Tuning a minibinder against a Bifidobacterium antidote protein

The target was an addiction module antidote protein from an unclassified Bifidobacterium, possibly just one domain of it.

Target sequence: METAMKKPAPTNETFSEFNVSDYLNTKEDAENYLKEVIAEADGIEDEDEATSMIVAALGEVAKAQKKMTSIADRANVGRSSLYKSLKKGANPSFRTVYSALRELFGGASPLLPRQVA

Starting binder sequence: SLKEYLELLREEVRKVIKEAEPTMTAKEYVKKLKKRIKKNPEIKKLKKKYKNYQPMPIRNIIGHVYIQRALQGGNKDKILKEVDKYFDKKMLN

This is the structural model for those sequences.
């Protein structure tokens, strides 16, 4: 019944919702995340579901790295159009996807196998 | 106590990490963790007891486990280190 239990309720300053983008601020972390998502998508039979996972992950990385504008410029599309195309359920052109990979990573390195140790 | 609740949760997370096969994905870590939490009667009891004063939702723990598996490339020592750091921070308030 003790001293810690008699204090006012714990402060709630650390109870914000989990947000994956908080962990994607470096190129290495973003690459590892994207590799993991692709590995998970490889096990999914439904093409639309698998594609949606990868597209959404790419969008999360682009936002966390603050690269939406530069990707849109490279892909020669509007920023709003890019934003919509990198959401769950979207079906962006390969040109858009490759432009994002080049801008974020300098190439298609996230398509290489993920680390397992 | 609230520390007991958090330590039980940490123990389940550590078991998932230690038992994982090298190729197990972050999604599979999460699936095993959810199953272990659901089956643990002591966690169920303490979750109900601390319903109004939970310092951290289980969903945040699950998210952290997912991201550490993804980021650390399956390196169990690194995953354990980051998870333990996460729990240590939460136990300080």
């Amino acid at each position: 019944m003790e001293t810690a239990m008699k204090k006012p309720a714990p402060t709630n300053e650390t109870f914000s919702e989990f947000n994956v983008s908080d962990y994607l601020n470096t190129k290495e972390d973003a690459e590892n995340y994207l590799k993991e998502v692709i590995a998970e998508a490889d096990g999914i039979e439904d093409e639309d579901e698998a594609t949606s996972m990868i597209v959404a992950a790419l969008g999360e990385v682009a936002k966390a790295q603050k690269k939406m504008t530069s990707i849109a410029d490279r892909a020669n599309v509007g920023r709003s159009s890019l934003y919509k195309s990198l959401k769950k359920g979207a079906n962006p052109s390969f040109r858009t996807v490759y432009s994002a990979l080049r801008e974020l990573f300098g190439g298609a390195s996230p398509l290489l196998p993920r680390q397992v140790a | 106590s609230l520390k007991e609740y958090l330590e039980l949760l940490r123990e389940e997370v550590r078991k998932v990490i230690k038992e994982a096969e090298p190729t197990m994905t972050a999604k599979e870590y999460v699936k095993k963790l959810k199953k272990r939490i659901k089956k643990n009667p002591e966690i169920k009891k303490l979750k109900k007891k601390y319903k109004n004063y939970q310092p951290m939702p289980i969903r945040n723990i699950i998210g952290h486990v997912y991201i550490q598996r993804a980021l650390q490339g399956g390196n169990k020592d690194k995953i354990l280190k980051e998870v333990d750091k996460y729990f240590d921070k939460k136990m300080l308030n």

Every structure and every effect on binding described here came from a predictive model's assessment of the interface, not from measurement.

The first design changed the binder's arginine 59 to glycine and leucine 71 to phenylalanine, and was predicted to diminish binding sharply. Arg59 had only grazed target Glu17, while Leu71 had rested against target Tyr23 and Asp29, its backbone hydrogen-bonding to target Asn32. The variant could not be placed reliably. Glycine may have loosened the binder's fourth helix, or the ring may have fitted poorly.

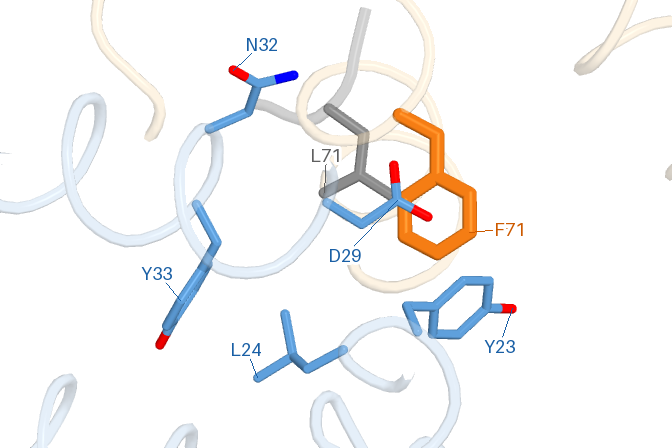
Leucine 71 to phenylalanine, overlaid on the earlier pose near target Tyr23, Asp29 and Asn32, with the old side chain gray, the new one orange and target residues blue. Dashes in these pictures mark polar contacts in a single prediction; only those that persist from model to model count as bonds in the text.

Mutating proline 22 to serine, alanine 70 to glycine and glycine 73 to threonine was predicted to diminish binding greatly. Ala70 had touched target Glu36, Gly73 had made backbone hydrogen bonds with target Val116 and Ala117, and Pro22 had hardly reached the target. No dependable complex emerged. Glycine adopts backbone angles that other residues resist, so adding it to a helix and removing it from a loop could both have been costly.

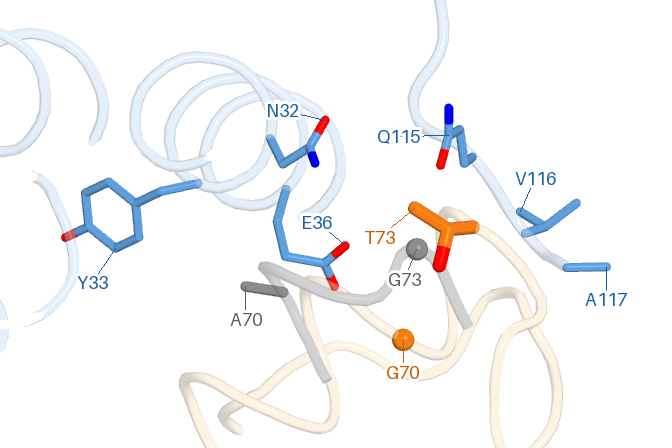
Glycine 73 to threonine and alanine 70 to glycine, overlaid on the earlier pose near target Glu36, Val116 and Ala117.

Threonine 25 to glutamine, methionine 56 to arginine and lysine 89 to glycine were together predicted to boost binding. Gln25 kept threonine's contact with target Glu40 and added a hydrogen bond to the backbone of target Ala39, plausibly through its longer reach. Position 56 still only brushed target Phe15, and position 89 made no lasting contact. Elsewhere, a backbone hydrogen bond to target Arg114 passed from Thr23 to Ala70, while His64 lost contact with target Tyr23 and Gly73 with target Ala117. No mutation could be credited alone, and all three were carried forward in the best design so far.

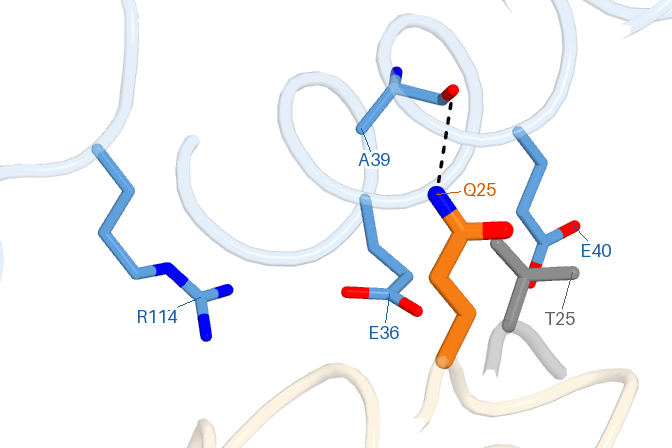
Threonine 25 to glutamine beside target Ala39 and Glu40.

The next design carried tyrosine 66 to glutamine, glutamine 68 to arginine and lysine 90 to arginine. Binding was predicted to diminish steeply. Tyr66 had both leaned on and hydrogen-bonded to target Glu40, Gln68 had skimmed target Tyr23, and Lys90 had bonded to the backbone of target Thr14. The variant's placement was uncertain, perhaps because glutamine lacks tyrosine's reach and broad ring.

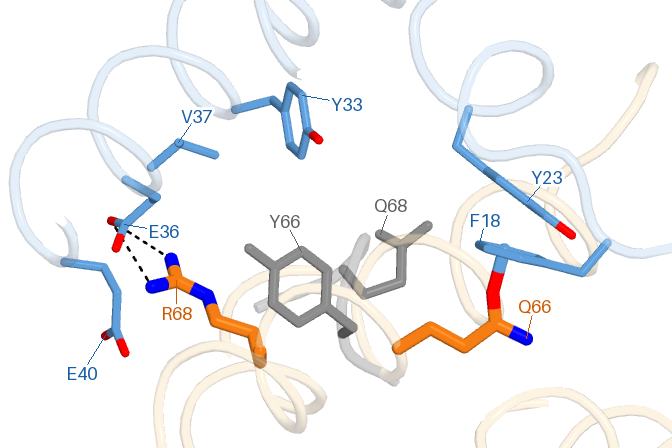
Tyrosine 66 to glutamine and glutamine 68 to arginine near target Tyr23, Tyr33 and Glu40.

A large drop in binding was predicted for alanine 26 to valine, tyrosine 53 to valine and alanine 70 to glutamate. Both alanines had sat against target Glu36, and Ala70 also against target Tyr33, whereas Tyr53 had no stable contact. The model found no convincing arrangement. Larger side chains may have crowded Glu36, with glutamate adding charge repulsion.

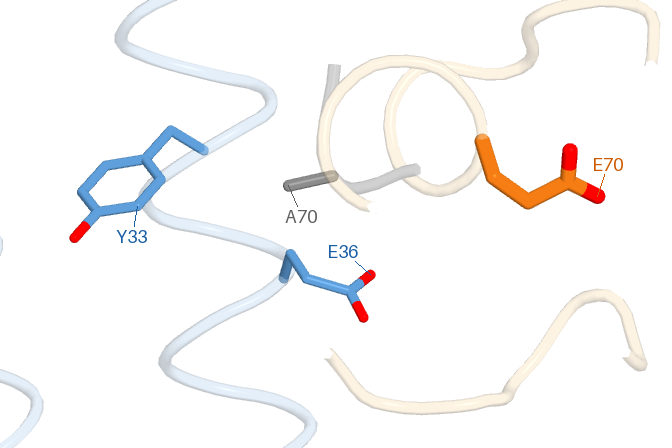
Alanine 70 to glutamate, overlaid on the earlier pose beside target Tyr33 and Glu36.

Alanine 26 to serine, asparagine 60 to serine and alanine 70 to glycine were predicted to diminish binding severely. Asn60 had hydrogen-bonded to the backbone of target Ser16 and Phe18, which serine may be too short to reach. Both alanines flanking target Glu36 were also gone, and without a trustworthy complex the causes could not be separated.

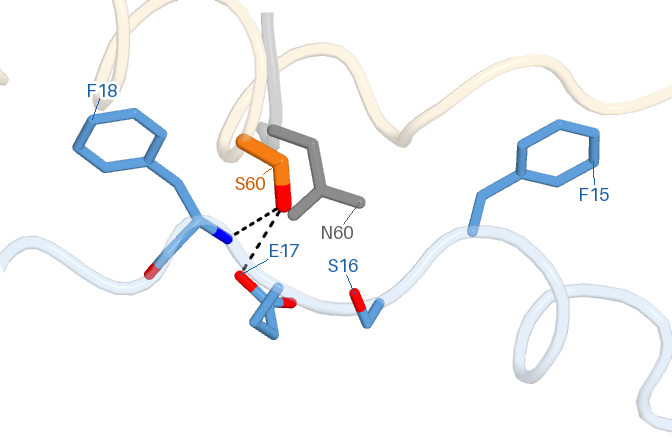
Asparagine 60 to serine beside target Phe15, Ser16 and Phe18.

With lysine 27 to glutamate and lysine 90 to tryptophan, predicted binding fell far below the best design so far. Lys27 had lain against target Glu40 and bonded to it through its backbone, and Lys90 had engaged target Thr14. The binder's position became unclear. An acid beside Glu40 could have been repelled, and tryptophan could not readily mimic lysine's flexible reach.

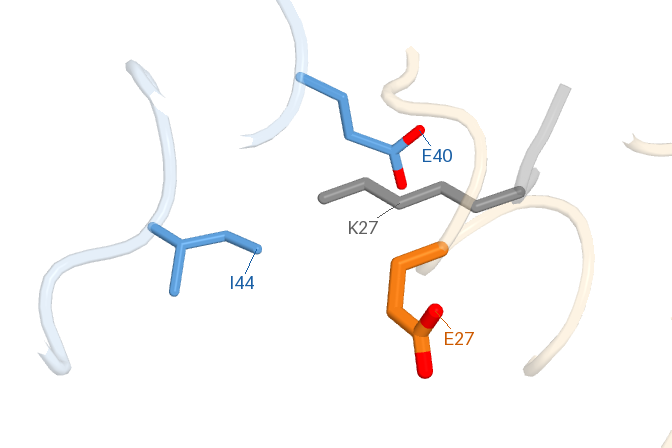
Lysine 27 to glutamate near target Glu40 and Ile44.

Changing glutamine 25 to histidine and arginine 59 to lysine was predicted to diminish binding markedly. His25 touched and hydrogen-bonded to target Glu36, abandoning glutamine's contacts with target Ala39 and Glu40. Arg59 had by then formed a salt bridge with target Glu17, but Lys59 held no lasting contact. Keeping the charge was apparently not enough, perhaps because arginine is longer and offers more hydrogen-bond donors.

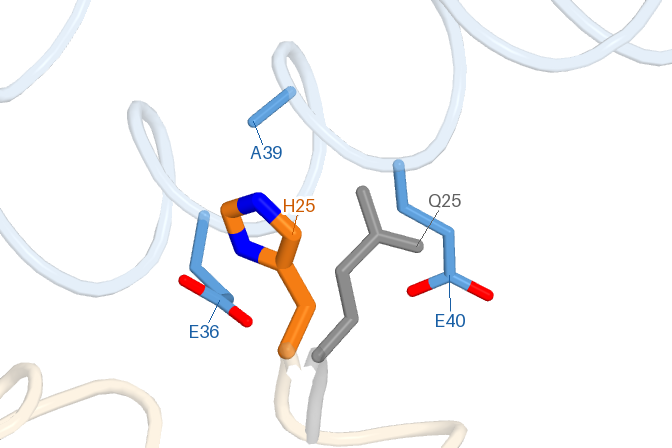
Glutamine 25 to histidine among target Glu36, Ala39 and Glu40.

Isoleucine 67 to valine, arginine 69 to proline and lysine 90 to aspartate brought a heavy predicted loss of binding. Ile67 had nestled among target Phe18, Val20, Tyr23 and Tyr33, and Arg69 had formed a salt bridge with target Glu36, despite the nearby positive charge of target Arg114. No reliable complex remained. Proline removed the bridging charge and probably disrupted the helix, while valine offered less hydrophobic surface.

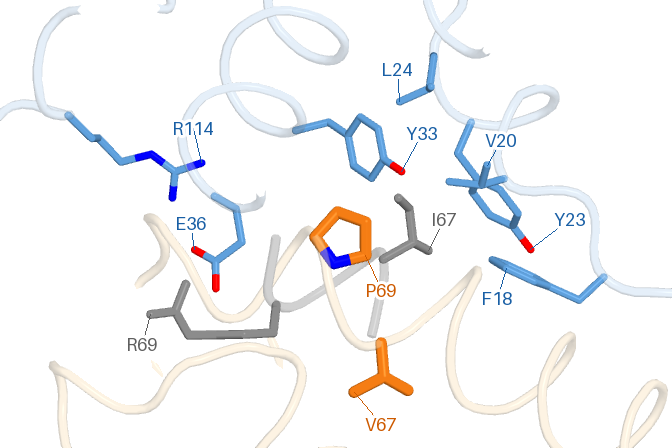
Isoleucine 67 to valine and arginine 69 to proline, overlaid on the earlier pose near target Tyr23, Tyr33 and Glu36.

Another design combined tyrosine 53 to lysine, isoleucine 67 to threonine and lysine 90 to glutamate, and was predicted to diminish binding greatly. The binder shifted. Thr67 kept most of isoleucine's neighbours but lost target Tyr33, Glu90 moved from target Thr14 to Phe15 and Ser16, and Lys53 grazed target Glu13. New contacts from Pro55 and His64 evidently did not compensate. Like valine, threonine may have been too small for this hydrophobic patch.

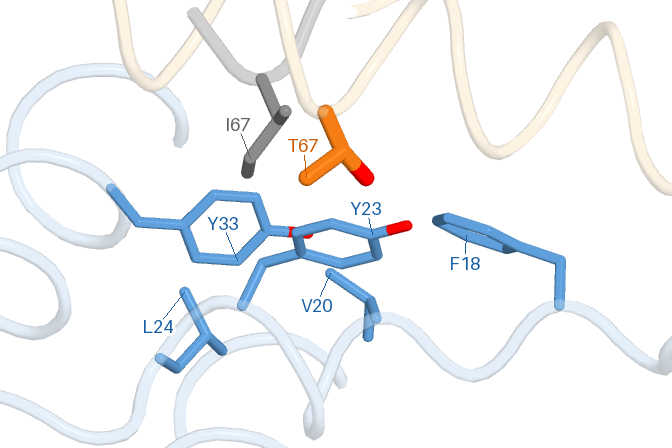
Isoleucine 67 to threonine among target Phe18, Val20, Tyr23 and Tyr33.

Binding was predicted to diminish sharply after glutamine 54 to leucine, glycine 63 to proline and glutamine 68 to arginine. The original residues had at most brushed target Phe18 and Tyr23, so lost contacts did not explain why the variant could not be placed. Proline, which cannot donate a backbone hydrogen bond, may have distorted the fourth helix.

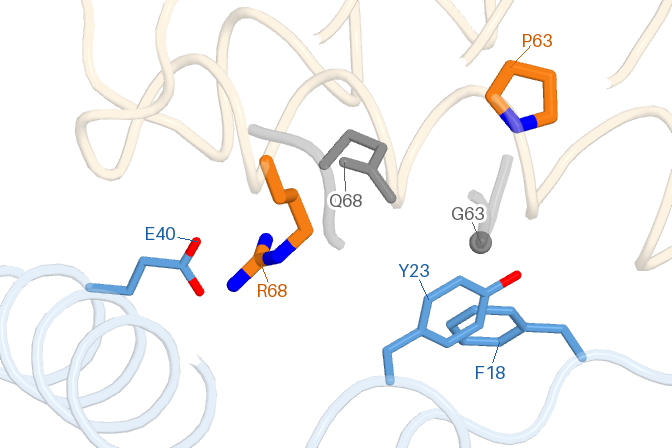
Glutamine 68 to arginine and glycine 63 to proline, overlaid on the earlier pose near target Phe18 and Tyr23.

Leucine 2 to methionine, alanine 26 to asparagine and leucine 71 to tyrosine were predicted to weaken binding severely. Leu2 had made no regular contact, but Ala26 had adjoined target Glu36, and Leu71 target Asp29 and Asn32. The complex became uncertain, possibly because neither site suited its new side chain.

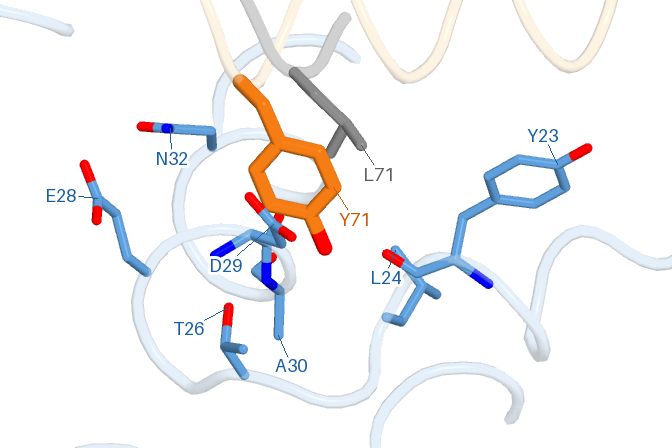
Leucine 71 to tyrosine, overlaid on the earlier pose near target Tyr23, Asp29 and Asn32.

For leucine 6 to arginine with alanine 70 to glutamine, the prediction was greatly diminished binding. Arg6 still touched target Phe15, and Gln70 stayed against target Tyr33 and Glu36, trading the bond to target Arg114 for one to target Glu40. However, the binder shifted, Gln25 lost target Ala39, and Ala26 lost target Glu36. The longer glutamine may have pried that loop and helix away.

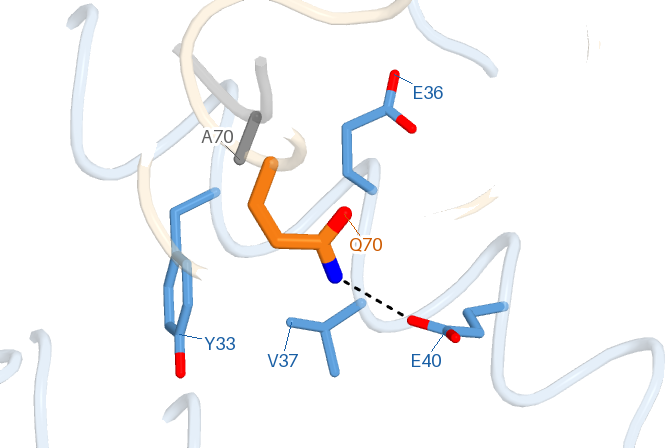
Alanine 70 to glutamine among target Tyr33, Glu36 and Glu40.

Mutating proline 55, asparagine 60 and lysine 90 each to phenylalanine was predicted to diminish binding drastically. Pro55 had lain against target Phe15 and Ser16, and the other two had hydrogen-bonded to the same target loop's backbone. Phenylalanine's ring cannot make those bonds, which may explain why no credible complex formed.

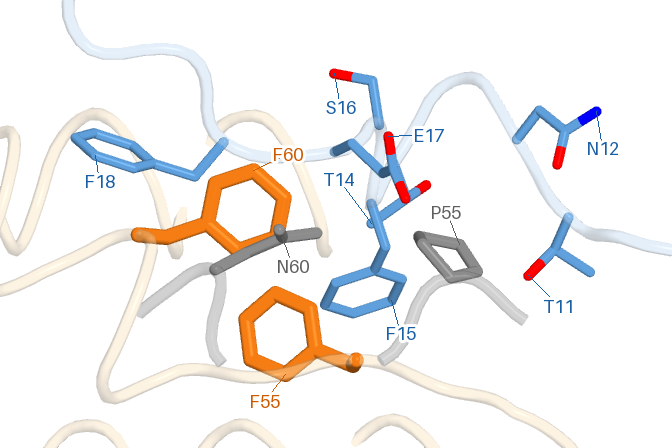
Asparagine 60 and proline 55 to phenylalanine, overlaid on the earlier pose near target Thr14, Phe15 and Ser16.

A design with lysine 27 to methionine, glycine 73 to arginine and tyrosine 86 to lysine had much weaker predicted binding. Lys27 had adjoined target Glu40, while Gly73 and Tyr86 had only skimmed target Arg114 and Tyr23, respectively. Its placement was unreliable. Losing a positive charge beside Glu40, or gaining one near Arg114, could have contributed.

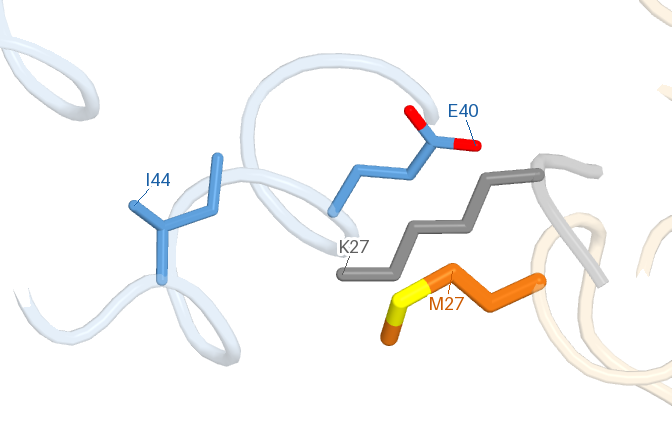
Lysine 27 to methionine near target Glu40 and Ile44.

Proline 57 to isoleucine and tyrosine 86 to phenylalanine were predicted to boost binding. Ile57 touched target Phe15 as proline had, and Phe86 gave up a faint contact with target Tyr23. The gains lay elsewhere: Arg56 now rested on target Phe15 and hydrogen-bonded to its backbone, and Tyr66 reached target Tyr33. Replacing proline may have let the helix settle against the target loop, though neither mutation was tested alone. Both were kept in the new best design so far.

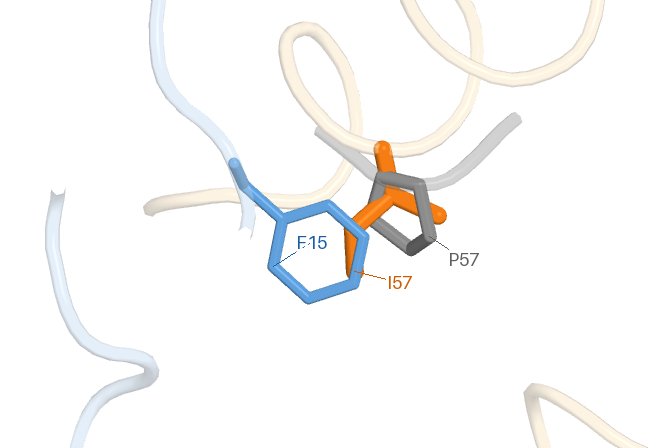
Proline 57 to isoleucine beside target Phe15.

Alanine 26 to asparagine, tyrosine 53 to arginine and leucine 71 to asparagine were predicted to diminish binding steeply. Ala26's backbone had bonded to target Glu36 and Glu40, Tyr53 had brushed target Lys7 and Pro8, and Leu71 had touched target Asp29. The variant found no secure position. Asparagine favors helices less than alanine or leucine, and may have unsettled both sites.

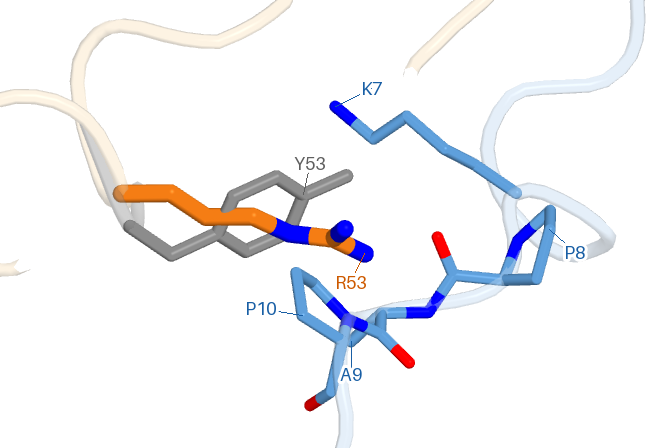
Tyrosine 53 to arginine, overlaid on the earlier pose near target Lys7 and Pro8.

Predicted binding dropped sharply with leucine 6 to glutamate, lysine 27 to leucine and alanine 70 to glutamine. Glu6 lost target Phe15, although Leu27 and Gln70 preserved their predecessors' contacts and Ile67 gained target Phe18. His64 lost a hydrogen bond to target Tyr23, and Ala26 again parted from target Glu36. That repeat suggested crowding by Gln70, though both designs also put a charge at position 6.

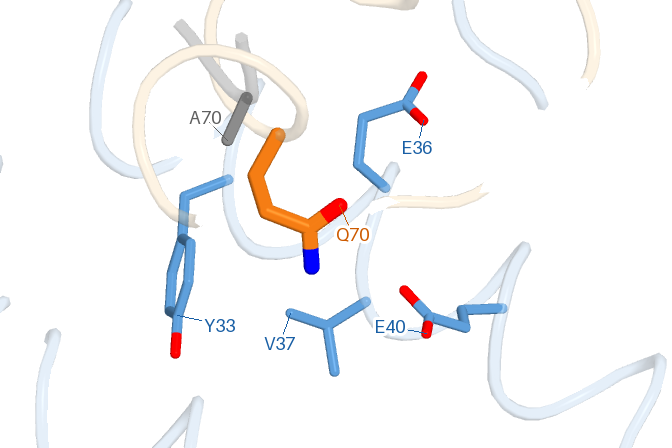
Alanine 70 to glutamine near target Tyr33, Glu36 and Val37.

Leucine 71 to asparagine with lysine 90 to tyrosine was predicted to diminish binding greatly. Leu71 had met target Asp29 and Asn32, and Lys90 target Thr14 and Phe15. No dependable complex remained. Every replacement at either position had fared badly, hinting that leucine's shape and lysine's reach mattered, but always alongside other mutations.

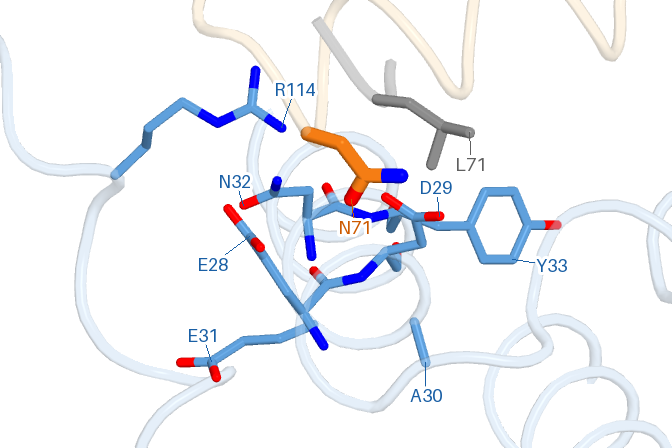
Leucine 71 to asparagine, overlaid on the earlier pose near target Asp29, Asn32 and Tyr33.

The best design overall carried threonine 25 to glutamine, methionine 56 to arginine, proline 57 to isoleucine, tyrosine 86 to phenylalanine and lysine 89 to glycine. It was predicted to bind better than the starting design, with a confidently modelled interface.

Final binder sequence: SLKEYLELLREEVRKVIKEAEPTMQAKEYVKKLKKRIKKNPEIKKLKKKYKNYQPRIIRNIIGHVYIQRALQGGNKDKILKEVDKFFDGKMLN

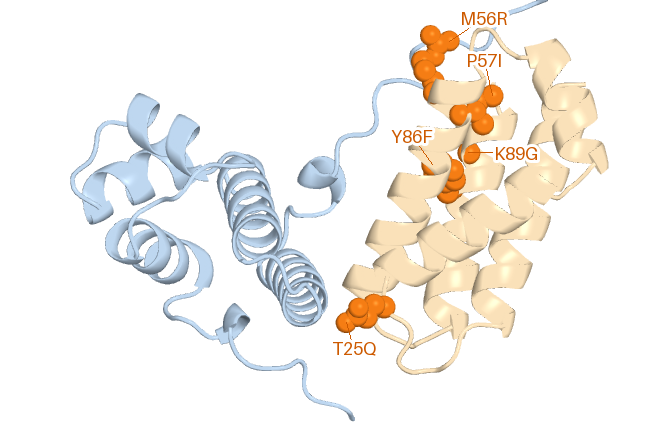
The whole final complex, with the target pale blue, the binder pale orange and side chains that differ from the start as orange spheres.

The predictions favored a binder that held three parts of the target, although grouped mutations left each preference an inference. Around target Glu36, Ala39 and Glu40, they favored small alanines at binder positions 26 and 70, hydrogen bonding from Gln25 and Tyr66, and positive charge from Lys27 and Arg69. Along the target helices, they favored hydrophobic Ile67 against Val20, Tyr23 and Tyr33, with His64 bonding to Tyr23 and Leu71 beside Asp29. On the target loop from Thr14 to Glu17, they favored nonpolar Leu6 and Ile57 against Phe15, Arg56, Asn60 and Lys90 bonding to exposed backbone, and Arg59 pairing with Glu17.

They disfavored new acids or bulk near target Glu36 and Glu40, smaller residues at binder position 67, aromatic rings at 60, 71 or 90, and new prolines or glycines in the binder's fourth helix.